# Side-chain recognition of an HPt domain-containing protein by a minibinder

The target is an HPt domain-containing protein from Leeuwenhoekiella.

Target sequence: MNSPNLNYVDDLAGDDEKFRSQFIAILKKELPLEIELYRRYMEQEHWKSAAESVHKMKHKLGIAGMDEAYEIAILYEEELKTGAKTSQIAFERELNRLSDFVNDL

Starting binder sequence: DEEEEEEYDEAVKSYKKGLKKIKNPDVYKRKLEFAERYVEDYEEEEEEAEEEGEASVPPDFLLHILKNLVKILEELIAELEQ

All structures and outcomes here are computed predictions, not measurements, and real binding may differ.

## Helix 2 and the following loop

The first variant changes the binder's A to L at position 35, Y to N at 38 and D to N at 60. In helix 2, A35 grazes target Y8 and L12, while Y38 lies against target Y8, H59, G62, I63 and Y70. The loop's D60 forms a salt bridge with target K60, near the acidic E30 and E34.

The variant ranks lower, so the starting design remains the current lead. L35 meets target L12, but N38 makes only a backbone hydrogen bond with target H59, and N60 loses the bridge. The lost aromatic packing and charge pairing probably outweigh the added leucine contact.

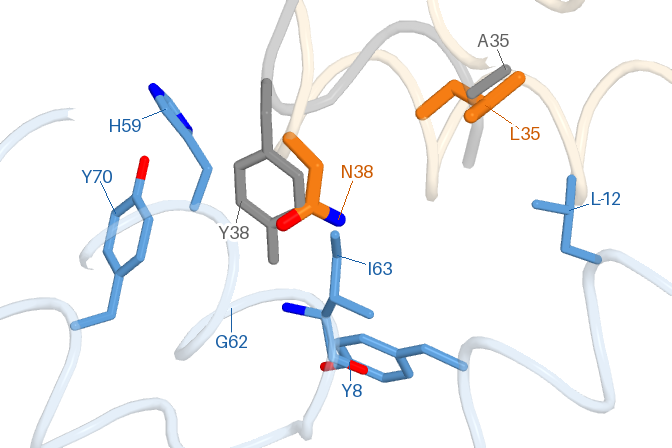
Y to N at position 38 and A to L at 35, with old side chains gray, new ones orange, and target residues including L12, H59 and Y70 blue. The close-ups each come from a single predicted structure, whose polar contacts are dashed; the text counts only contacts that most of the models share.

Next come K to L at position 31 and D to S at 60. Binder K31 hydrogen-bonds to the backbone of target L12, and D60 pairs with target K60. The predicted loss is large, and the binder cannot be placed reliably. Either polar interaction may matter, since leucine's side chain cannot donate a hydrogen bond and serine lacks charge.

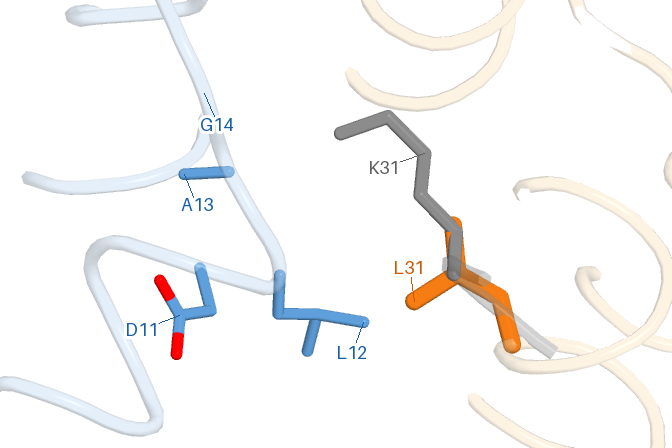
K to L at position 31, with target D11 through G14.

Another variant combines S to Y at position 56 with F to V at 61. Binder S56 brushes target Y41, while F61, beginning helix 3, has a backbone hydrogen bond with target E30. It ranks far lower, with no dependable geometry. Valine could make the same backbone bond, so these contacts do not explain the result.

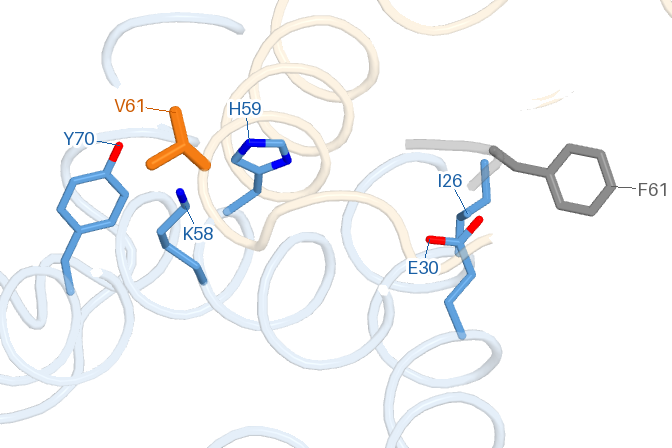
F to V at position 61, with target residues including I26 and E30.

F to L at position 34 is paired with L to I at 66. The binder's F34 rests on target Y8 and D11, and L66 on target F23. The modelled interaction gets much weaker and its arrangement uncertain. Both substitutions preserve hydrophobicity, suggesting that shape matters at one or both sites.

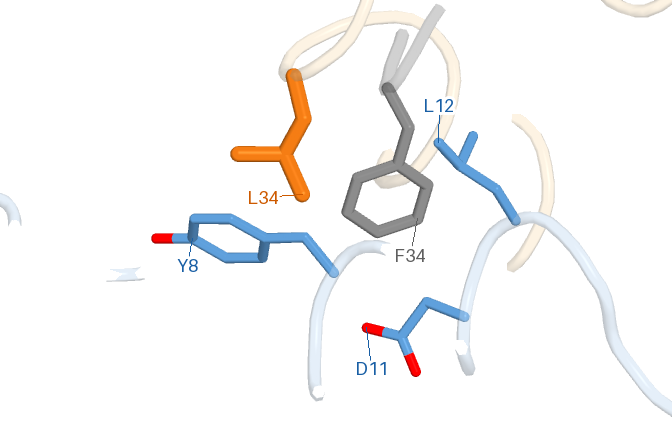
F to L at position 34, with target Y8, D11 and L12.

## Helices 1 and 3 and their neighbours

S to K at position 14 accompanies D to E at 60. Binder S14 lightly contacts target D16, K18 and Q22, while D60 bridges to target K60. A large predicted loss follows, leaving the new contacts unresolved. Lysine might repel target K18, or the longer glutamate might sit poorly among the target's acids.

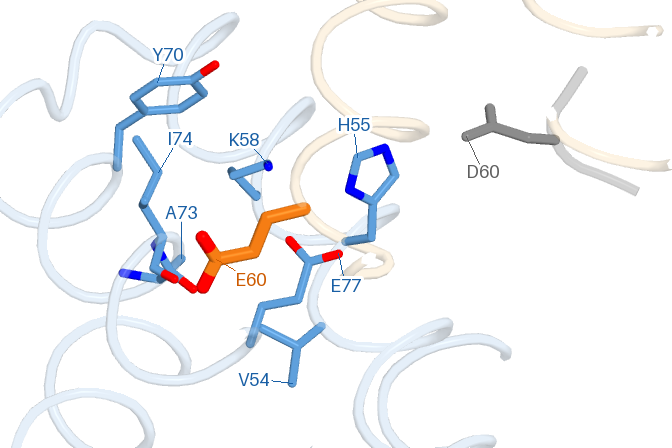
D to E at position 60, with target residues including H55, K58 and E77.

G to N at position 18 and L to M at 63 replace binder residues with no consistent target contact. This variant ranks higher and becomes the current lead. N18 hydrogen-bonds to target D16, and M63 settles against target H59, which binder Y38 releases. Either the new polar bond or methionine's flexible reach could account for the gain.

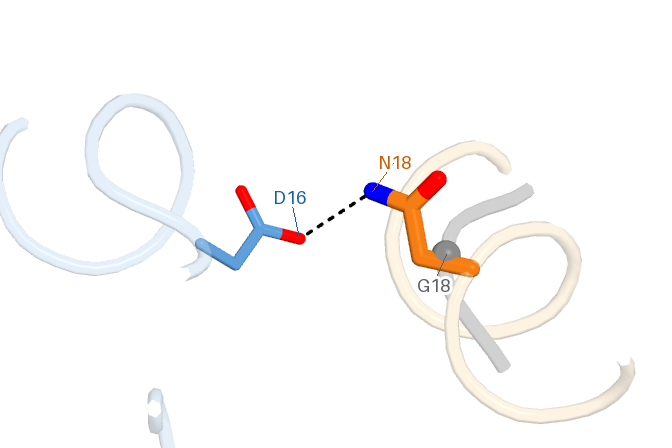
G to N at position 18, with target D16.

The next substitutions are Y to F at position 8, Y to L at 38 and L to V at 62. The binder's Y8 touches target I26, its Y38 covers target Y8, G62, I63 and Y70, and its L62 meets target F23, I26 and K60. The result ranks far below the current lead and has no trustworthy placement. Smaller side chains at 38 and 62 plausibly leave these patches underfilled.

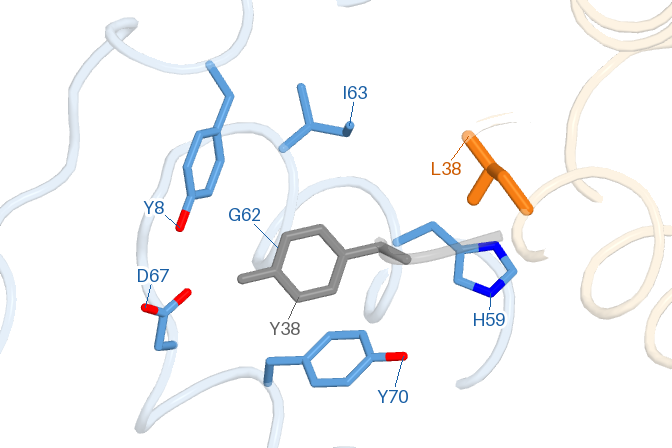
Y to L at position 38, with target residues including Y8, I63 and Y70.

In helix 3, I to V at position 65 joins L to M at 69. I65 contacts target F19, F23 and I26, and L69 contacts target L12 and F19. The modelled interaction gets weaker. M69 keeps the same partners, but V65 no longer reaches I26, pointing tentatively to the shorter side chain.

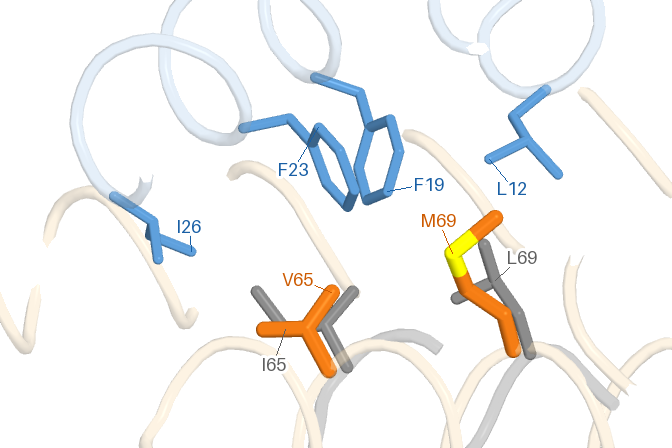
I to V at position 65 and L to M at 69, with target L12, F19, F23 and I26.

## The charged rim

One variant carries E to D at position 4, E to D at 40 and D to K at 60. Binder E4 and D60 form salt bridges with target K29 and K60 respectively, while E40 has no regular partner. The predicted loss is large, with no well-defined complex. The reversed charge would face a target lysine, and the shorter acid at 4 may fall short of K29.

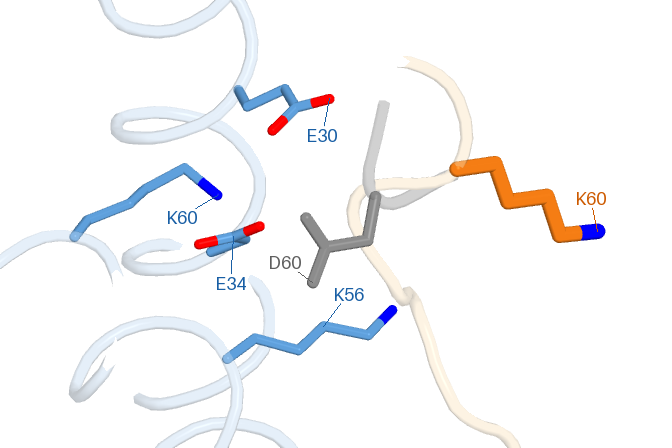
D to K at position 60, with target E30, E34, K56 and K60.

E to D at position 7 comes with P to D at 58. In the current lead, E7 only skims target Q22, and P58 makes a backbone hydrogen bond with target K56. This pair ranks much lower, and its docking is uncertain. Removing proline may loosen the loop, although the contacts offer no clear cause.

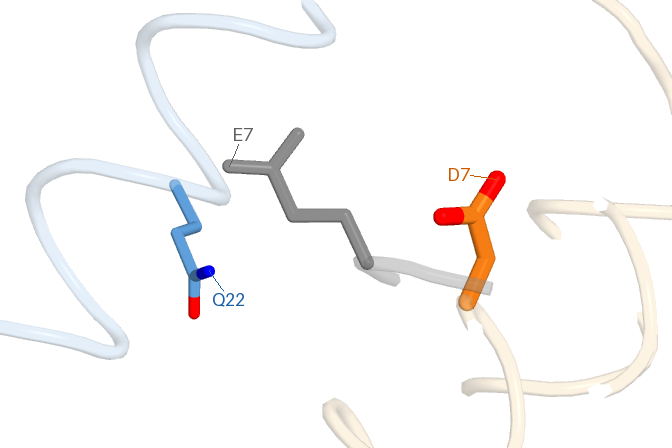
E to D at position 7, with target Q22.

E to D at position 4 returns, now with R to M at 37. Binder E4 pairs with target K29, while R37 leans on and hydrogen-bonds to target Y8. The modelled interaction weakens sharply, without a reliable orientation. Both variants containing D4 fare poorly, but losing arginine's polar tip could also contribute.

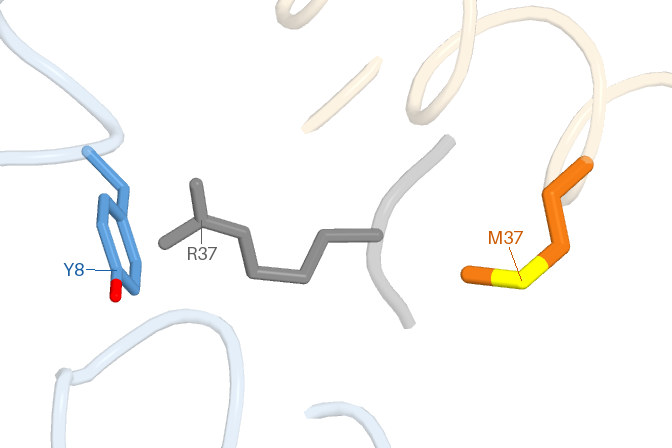
R to M at position 37, with target Y8.

## Helices 1 and 2 around target L12 and H55

The following variant has F to I at position 34, E to K at 40 and Q to S at 82. Only F34 engages the target, at Y8 and D11. A predicted gain makes this the current lead. I34 keeps those partners and adds target L12, while binder R30 and R37 gain salt bridges to target D11 and D67 respectively.

Isoleucine's branched shape may suit this patch, though its effect is not isolated. The earlier loss with leucine here could reflect different branching or the accompanying substitution at 66.

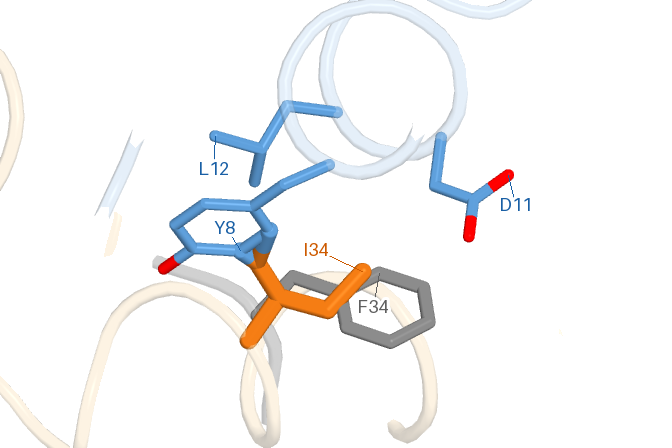
F to I at position 34, with target Y8, D11 and L12.

Y to F at position 15 is tested with Y to Q at 42. Binder Y15 touches target F19 and hydrogen-bonds to the backbone of target L12, while Y42 lies against target H55 and H59. The modelled interaction gets stronger, and both substitutions are kept. F15 nestles against target A13, D16 and F19, and Q42 hydrogen-bonds to H55. The first site may favor packing and the second a polar partner.

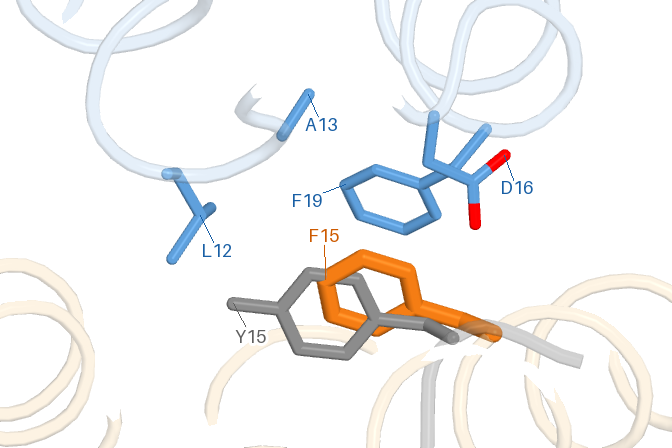
Y to F at position 15, with target L12, A13, D16 and F19.

A to Y at position 35 and Q to F at 42 follow. Binder A35 just reaches target Y8 and L12, and Q42 bonds to target H55. The variant ranks far lower, with no settled binding geometry. Phenylalanine forfeits the hydrogen bond, but a ring was tolerated at 42 before, so crowding at 35 seems the likelier cause.

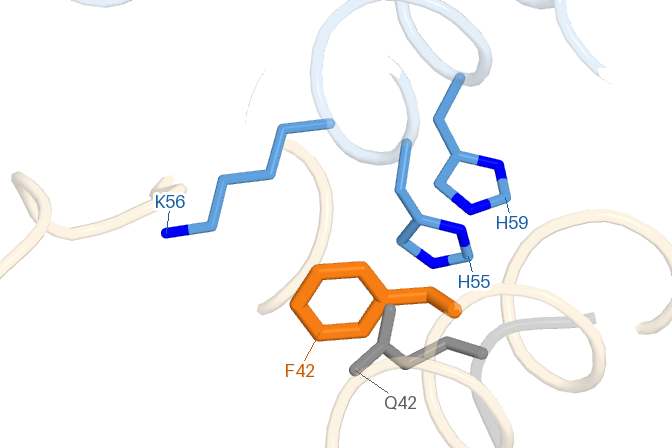
Q to F at position 42, with target H55, K56 and H59.

## Helix 1 beside target D16 and Q22

E to M at position 7 is combined with S to T at 14. Binder E7 now lacks a stable contact, and S14 grazes target D16 and K18. Ranking higher, this variant becomes the current lead. M7 only brushes target Q22, and T14 target D16, which hardly explains the gain. The effect may be indirect, as binder K31 regains contacts with target D11 and L12, and binder L62 reaches target H59.

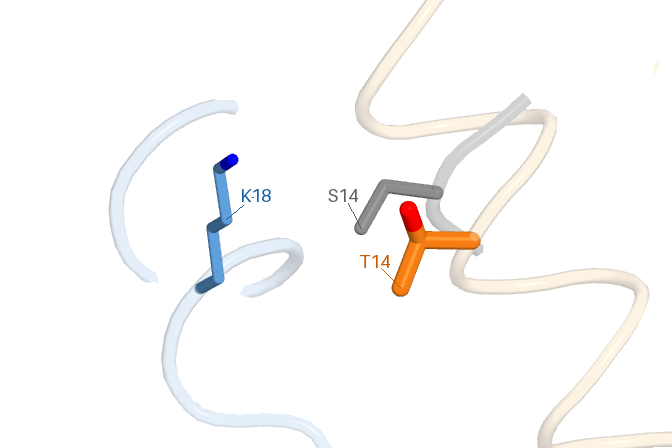
S to T at position 14, with target K18.

Y to I at position 8 accompanies N to Y at 18. Binder Y8 rests on target Q22 and I26, and N18 hydrogen-bonds to target D16. The outcome is a large predicted loss. I8 finds no lasting partner, Y18 lies against target K18, and the binder shifts, losing the bridge from its E4 to target K29. One or both original residues probably help to align helix 1.

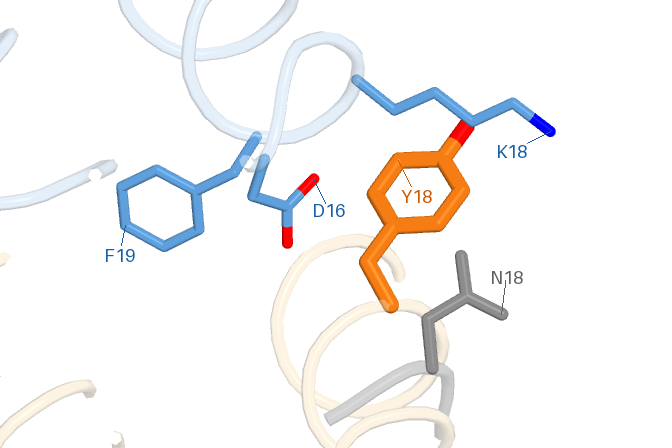
N to Y at position 18, with target D16, K18 and F19.

## The whole interface

The best design ranks far higher than the start. It carries E to M at position 7, S to T at 14, Y to F at 15, G to N at 18, F to I at 34, E to K at 40, Y to Q at 42, L to M at 63 and Q to S at 82.

Final binder sequence: DEEEEEMYDEAVKTFKKNLKKIKNPDVYKRKLEIAERYVKDQEEEEEEAEEEGEASVPPDFLMHILKNLVKILEELIAELES

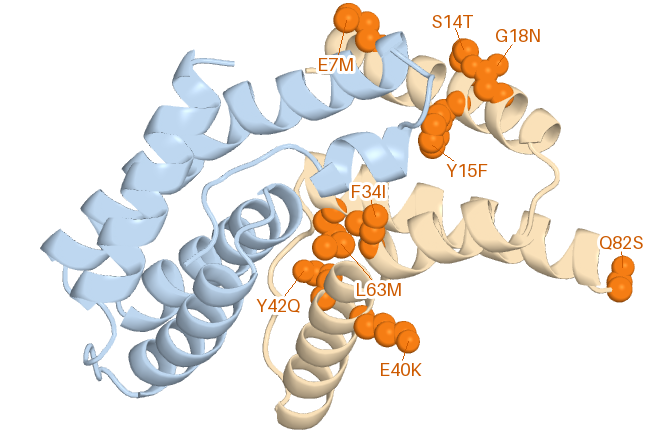
The final complex, with the target pale blue, the binder pale orange and side chains that differ from the start as orange spheres.

The predictions favor a closely fitted hydrophobic centre. Binder F15, L62, I65, L66 and L69 cover target F19 and F23, while binder I34 meets target L12 and M63 meets target H59. Aromatic rings appear useful at binder position 8, against target I26, and at 38, against target G62, I63 and Y70.

Around this centre, they favor matched polar groups on the binder: E4 and D60 for target K29 and K60, R30 and R37 for target D11 and D67, K31 for the target backbone at L12, and the amides N18 and Q42 for target D16 and H55.

They disfavor variants that enlarge binder position 35, shrink 4, 8, 38, 61, 62 or 65, or replace the loop's P58 or D60. Because every variant combines substitutions, each single-position preference remains an inference.